# Mutating a minibinder against a DUF6438 domain-containing protein

Our target is a DUF6438 domain-containing protein from Flavobacteriaceae.

Target sequence: MKYYIISLISVLIMSCKSSHLSPKDSLVSISKNPCLKYCEVYDLHIYSDGTFVYKGVLNVDKKGTYQGQISKEALSEIKALLEKIPQEHTPIKGRDIASITIKYKSVNNTYKYNNIYLKDINSFAAEIVKSIP

Starting binder sequence: SPDWLAERERRLRALAARMRRAIRRAARSPRGRARLEELARSYGITDLEQLIDALAEALQEGIIGFAEILREVADILREAGYPELADEIERVLQ

Predicted complex (target, then binder):
């Protein structure tokens, strides 16, 4: 009985997080895809308020789900980088090539990981992942 | 609400468990096993059990990078006699 208030607070927090943290509501989703060469596989979702959610699946140092926050300055940086992504791309053929999927606004494309337009985005994502304890 | 979230999580766990069992049943035939092992190799996954574990986790967690693999598994399961399960997996991926 005396823990009812604690349970109610947890419920309200989870409902808000669930509503805000759906991957479909993210500002950007960055996914490193599986490949023949044992590529890291994770999803990184960044939200308009700077919240991020990381989900590590395969060949990663950090497996499971982690959440954190980036600064307003970092959020502005990634937005500027995302505006430079080419909307047209050559489809990826074969699974021996490391690839990354980016969902941002109307863009939902898979690119070669070493695509020159993604260099800074890849570095930004790697720094977020490195920051997870 | 927590009832909604908990119910969705329960449904995804149940779907993942059904998918695990169907993959194992499909792998009992030489053709099904060969298709599943080739799928695992094409994504750098060492064996069928590692594939099954990664697929189940990806389905429960909504891992974007596994969406194509999950669609290919749904195709294999449909051909192995599990068309309703394949449809359910594909609905989760939408």
């Amino acid at each position: 009985m005396k823990y009812y208030i604690i349970s109610l607070i947890s419920v309200l927090i989870m409902s808000c997080k669930s509503s805000h943290l759906s991957p479909k509501d993210s500002l950007v989703s960055i996914s490193k895809n599986p490949c023949l060469k044992y590529c890291e596989v994770y999803d990184l979702h960044i939200y308009s308020d700077g919240t991020f959610v990381y989900k590590g699946v395969l060949n990663v140092d950090k497996k499971g789900t982690y959440q954190g926050q980036i600064s307003k300055e970092a959020l502005s940086e990634i937005k500027a980088l995302l505006e430079k992504i080419p909307q047209e791309h050559t489809p990826i053929k074969g699974r021996d090539i490391a690839s990354i999927t980016i969902k941002y606004k109307s863009v939902n494309n898979t690119y070669k990981y070493n695509n020159i337009y993604l260099k800074d985005i890849n570095s930004f994502a790697a720094e977020i992942v490195k920051s997870i304890p | 609400s927590p009832d909604w979230l908990a119910e969705r999580e329960r449904r995804l766990r149940a779907l993942a468990a059904r998918m695990r069992r169907a993959i194992r049943r499909a792998a009992r035939s030489p053709r099904g096993r060969a298709r599943l092992e080739e799928l695992a190799r094409s994504y750098g996954i060492t064996d069928l059990e590692q594939l099954i574990d990664a697929l189940a986790e990806a389905l429960q967690e909504g891992i974007i990078g596994f969406a194509e693999i999950l669609r290919e598994v749904a195709d294999i399961l449909r051909e192995a006699g599990y068309p309703e399960l394949a449809d359910e997996i594909e609905r989760v991926l939408q």

Every structure here, like every gain, loss or neutral effect, is a computational estimate rather than a measurement.

## E to N at position 61, G to I at position 65

We begin with E to N at position 61 and G to I at position 65, which together are predicted to destabilize the complex greatly. In the starting binder, our baseline, E61 forms a salt bridge and a backbone hydrogen bond with target K55, while G65 makes a backbone hydrogen bond to target S31. The mutant cannot be placed reliably. Asparagine removes the charge and isoleucine may crowd a close approach, but we cannot separate their effects.

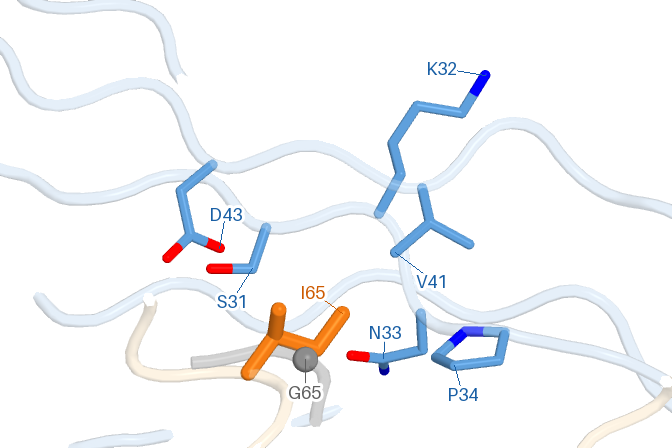
G to I at position 65 near target S31, P34 and V41, with the old residue gray, the new one orange and target residues blue. Each close-up shows one of several predicted models, with close polar atoms joined by dashes; the text goes by what most predictions agree on, which may be fewer bonds.

## I to L at position 64

With I to L at position 64, predicted affinity is lower. Binder I64, in helix 4, rests against target S31, D43, T101 and K103 and makes a backbone hydrogen bond to D43. Leucine is similarly hydrophobic but branches differently, so shape probably matters, though its placement is too uncertain to tell.

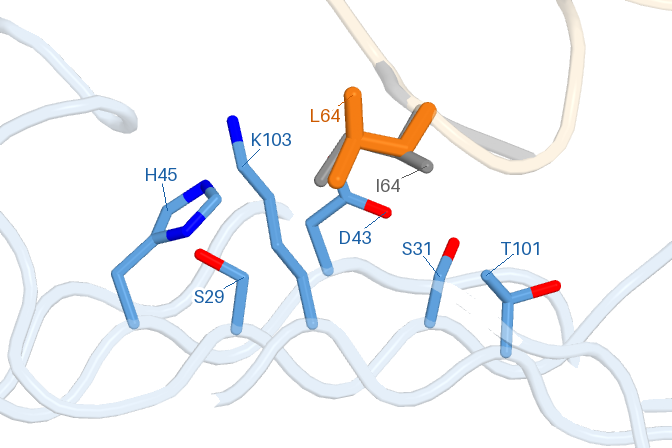
I to L at position 64, among target S31, D43, T101 and K103.

## E to D at position 72

E to D at position 72 comes out ahead in the prediction and joins the baseline. Both acids form a salt bridge from helix 4 to target R95, while binder S42 loses its contacts with that arginine. A shorter side chain may cost less to hold still, but the contacts alone do not explain the gain.

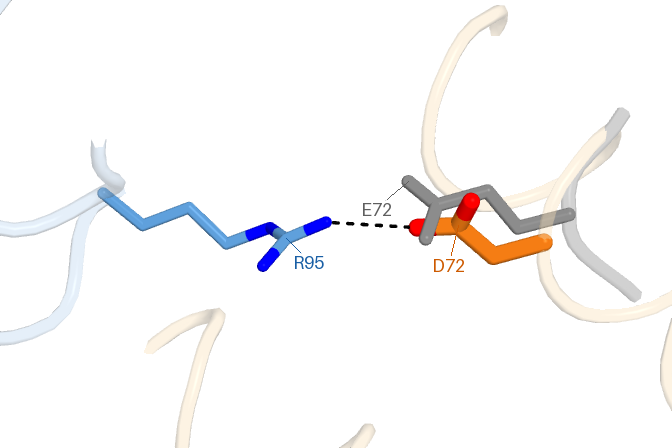
E to D at position 72, beside target R95.

## I to P at position 64

I to P at position 64 is predicted to be very harmful. No dependable arrangement of the complex emerges. Proline lacks both isoleucine's reach and an amide hydrogen, so it plausibly compromises the packing and the backbone hydrogen bond to target D43.

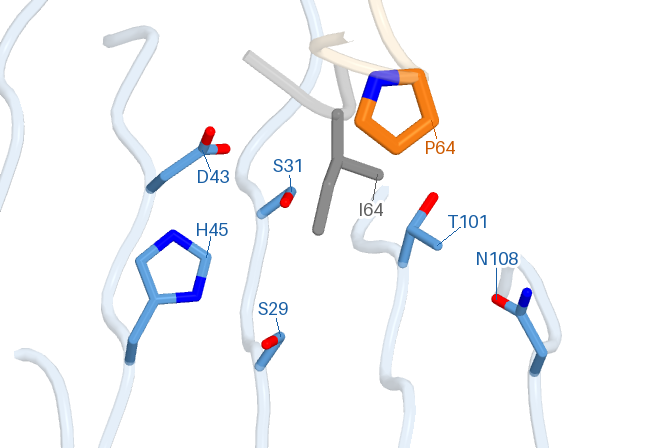
I to P at position 64, near target S31, D43 and T101.

## E to Y at position 57, I to L at position 63

Combining E to Y at position 57 with I to L at position 63 leaves predicted affinity far lower. In the baseline, binder E57 only grazes the target, whereas the loop residue I63 nestles against target D43, K55 and V57. The mutant's binding mode is unresolved, and this design alone cannot tell us which mutation is responsible.

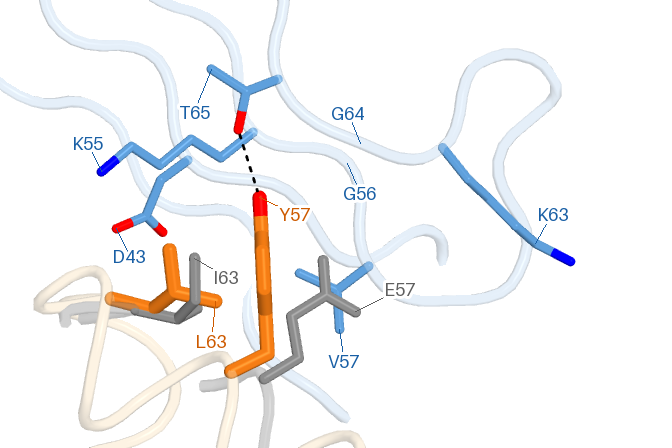
E to Y at position 57 and I to L at position 63, with target D43, K55, V57 and T65.

## R to N at position 41, E to D at position 61

The design with R to N at position 41 and E to D at position 61 comes out far behind in the prediction. Binder position 41, in helix 2, merely brushes target L36 either way. In helix 3, D61 keeps the backbone hydrogen bond to target K55 but loses the salt bridge. Aspartate may be too short, although the mutation at 41 could also contribute.

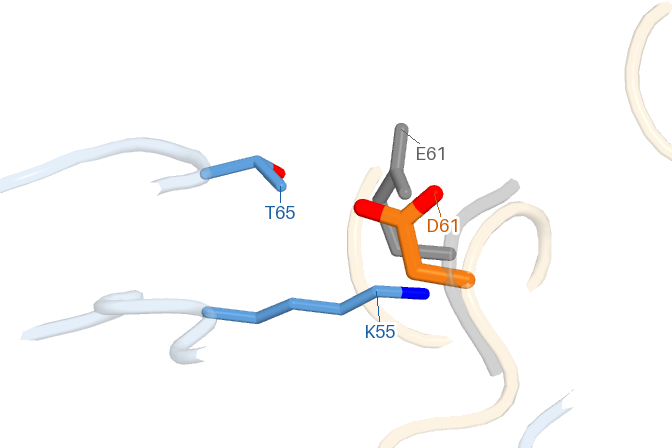
E to D at position 61, beside target K55 and T65.

## S to Q at position 1, I to Q at position 45

S to Q at position 1 plus I to Q at position 45 is predicted to destabilize the complex severely. Binder S1 has no lasting contact with the target, but I45, in a loop, leans on target L58. Making that hydrophobic contact polar is the likelier cause, though we have no trustworthy mutant structure to check.

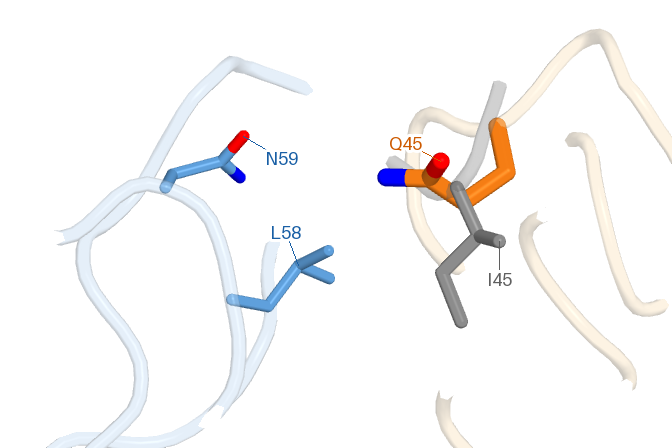
I to Q at position 45, near target L58 and N59.

## E to Y at position 57

Now take E to Y at position 57 alone: predicted affinity is much higher, and we carry it forward. Where glutamate skimmed the surface, tyrosine reaches from helix 3 to lie against target K55, V57 and G64 and hydrogen-bond to T65. Its broad ring and hydroxyl appear to suit this partly polar patch. That points to leucine at binder position 63 as the trouble in the earlier pair.

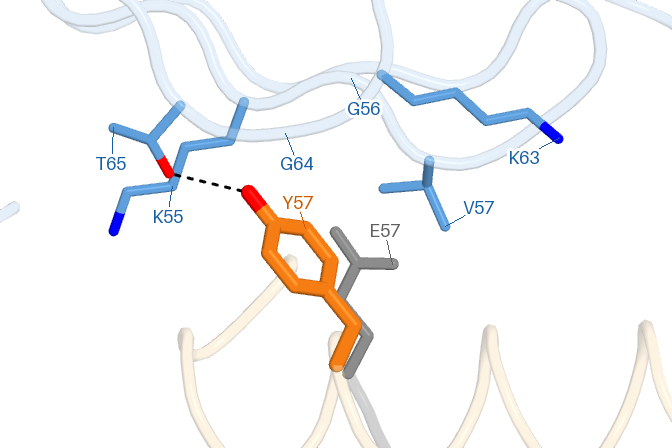
E to Y at position 57, with target K55, V57, G64 and T65.

## I to S at position 63

I to S at position 63 is predicted to be highly harmful. The binder no longer docks convincingly. Small, polar serine presumably cannot cover target V57 and the carbon chain of target K55 as isoleucine does. Given the leucine result, shape seems to matter here alongside hydrophobicity.

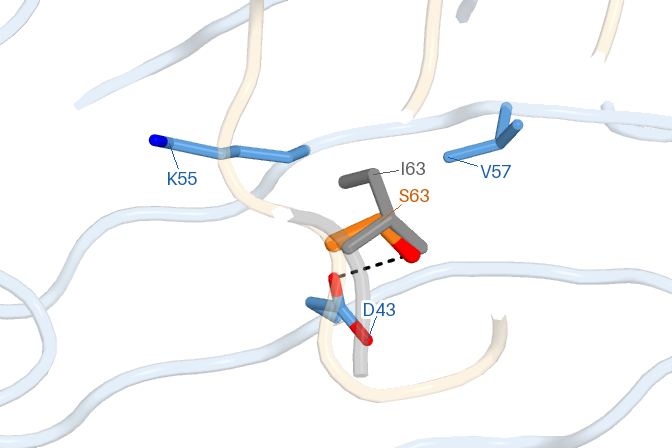
I to S at position 63, beside target D43, K55 and V57.

## G to E at position 62, I to P at position 64

Predicted affinity is much lower with G to E at position 62 and I to P at position 64. Binder E62 finds no stable partner, and P64 keeps only a glancing contact with target D43. Backbone hydrogen bonds from binder positions 61, 64 and 65 all disappear, suggesting that the whole segment is disturbed.

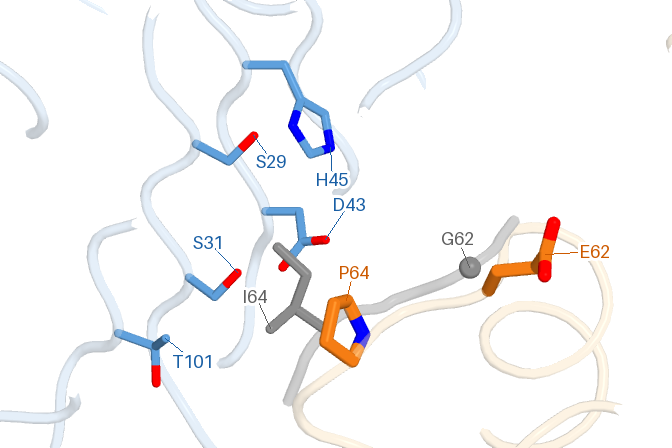
G to E at position 62 and I to P at position 64, near target S31, D43 and T101.

## L to E at position 5

L to E at position 5 is predicted to be harmless, with no real gain, so the baseline keeps leucine. This helix 1 position goes from having no consistent partner to touching and hydrogen-bonding with target H20. Perhaps that bond only replaces bonds to water.

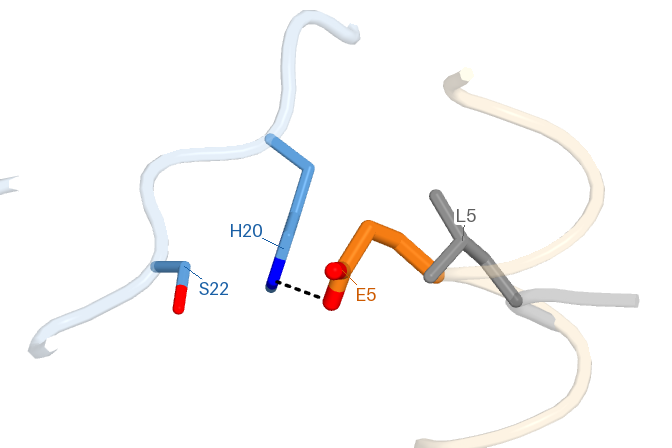
L to E at position 5, near target H20 and S22.

## I to P at position 64, G to A at position 65

Pairing I to P at position 64 with G to A at position 65 puts the design far behind in the prediction. The original residues make backbone hydrogen bonds to target D43 and S31, while the mutant has no clear placement. Alanine's methyl group might crowd the target, but proline could account for the loss by itself.

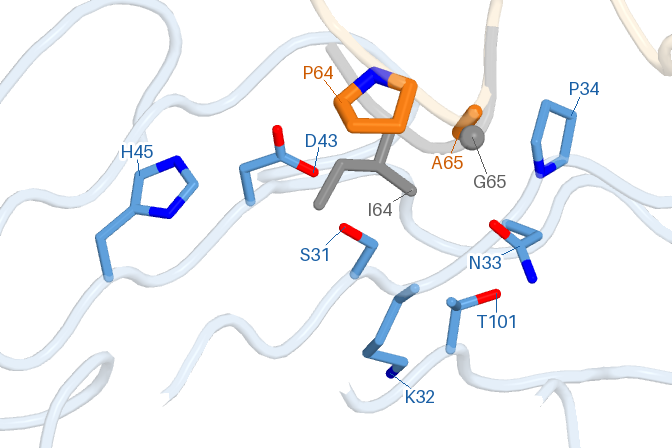
I to P at position 64 and G to A at position 65, with target S31, P34, D43 and T101.

## I to P at position 64, with Y57 present

On the current baseline, I to P at position 64 alone is predicted to destabilize the complex strongly. Proline retains only target T101 as a partner, and the binder shifts. Binder Y43 trades packing against target R95 for C35 and L36, while binder Y57 leaves target G64 and hydrogen-bonds to D43. These new contacts apparently cannot replace isoleucine's anchoring.

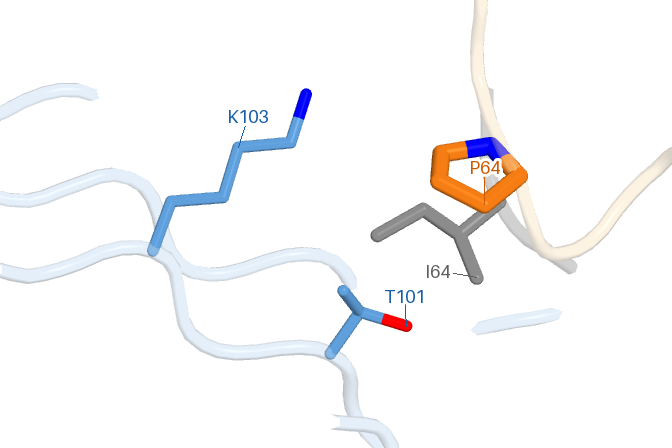
I to P at position 64 near target T101 and K103, with the old binder overlaid on the new pose.

## A to L at position 54, G to E at position 62

Together, A to L at position 54 and G to E at position 62 are predicted to be helpful, and both enter the baseline. Binder L54, in helix 3, meets target L58 as alanine did, while E62 only skirts target P23 and D43. Binder I45 and Q50 lose contact with target L58, and binder Y57 with target K55. The larger leucine may take over covering L58, but neither mutation is tested alone.

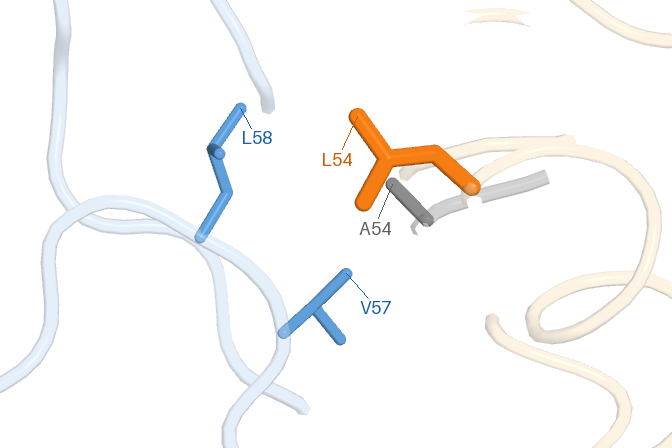
A to L at position 54, beside target V57 and L58.

## R to P at position 41, Y to N at position 57

With R to P at position 41 and Y to N at position 57, predicted affinity is sharply lower. The geometry of the complex becomes uncertain. Asparagine removes the ring that lay against target V57, and proline may disrupt binder helix 2, so either could be responsible.

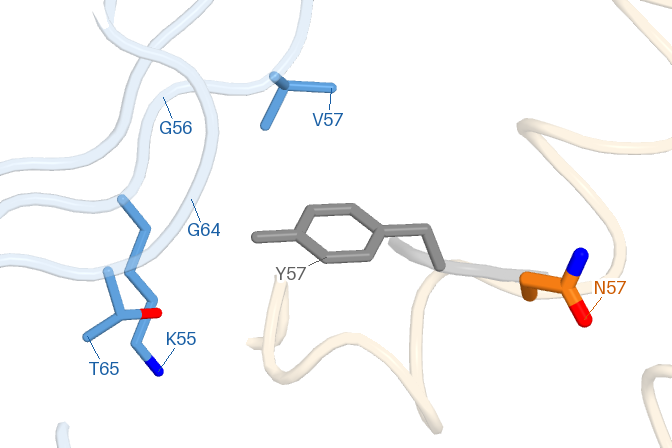
Y to N at position 57, near target K55, V57 and T65.

## D to P at position 72

D to P at position 72 comes out behind in the prediction. The salt bridge to target R95 vanishes, and proline makes no lasting contact in its place. The lost charge is a likely cause, possibly compounded by strain in helix 4.

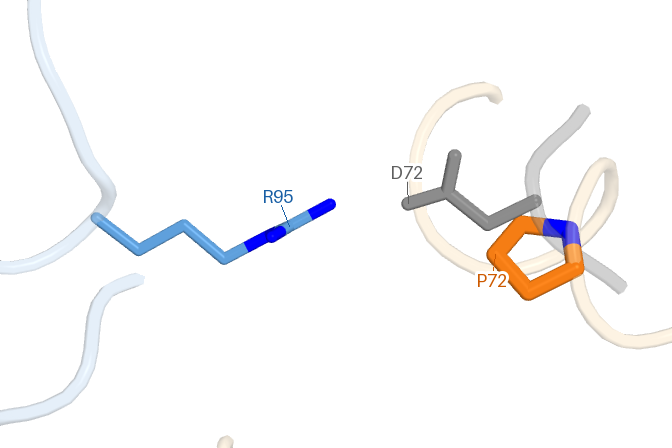
D to P at position 72, with target R95.

## The mutations carried forward

The best design carries A to L at position 54, E to Y at position 57, G to E at position 62 and E to D at position 72. It comes out far ahead of the start in the prediction, with a confidently modelled interface.

Final binder sequence: SPDWLAERERRLRALAARMRRAIRRAARSPRGRARLEELARSYGITDLEQLIDLLAYALQEEIIGFAEILRDVADILREAGYPELADEIERVLQ

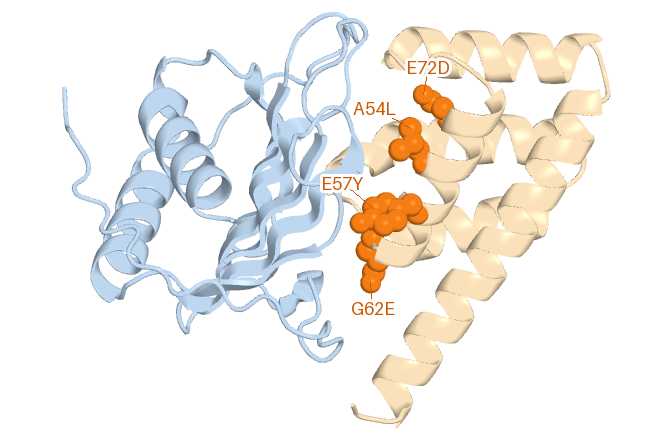
The final complex, with the target pale blue, the binder pale orange and the mutated side chains as orange spheres.

So what does this target want? At the centre, the predictions favor isoleucines at binder positions 63 and 64, against the surface around target D43, with backbone hydrogen bonds from I64 and G65 intact. Nearby they favor tyrosine at 57 against target V57 and, less certainly, leucine at 54 against target L58. They also favor acids facing the target's basic residues: glutamate at 61 for K55 and aspartate at 72 for R95. Binder Y43, F66 and I69 supply aromatic and aliphatic packing around target P34, although no design varies them.

The predictions argue against proline at 64 or 72 and against swapping either central isoleucine, even for leucine. Shortening E61, enlarging G65 and making I45 polar also look risky, though that evidence, like the case against leucine at 63, comes from paired mutations.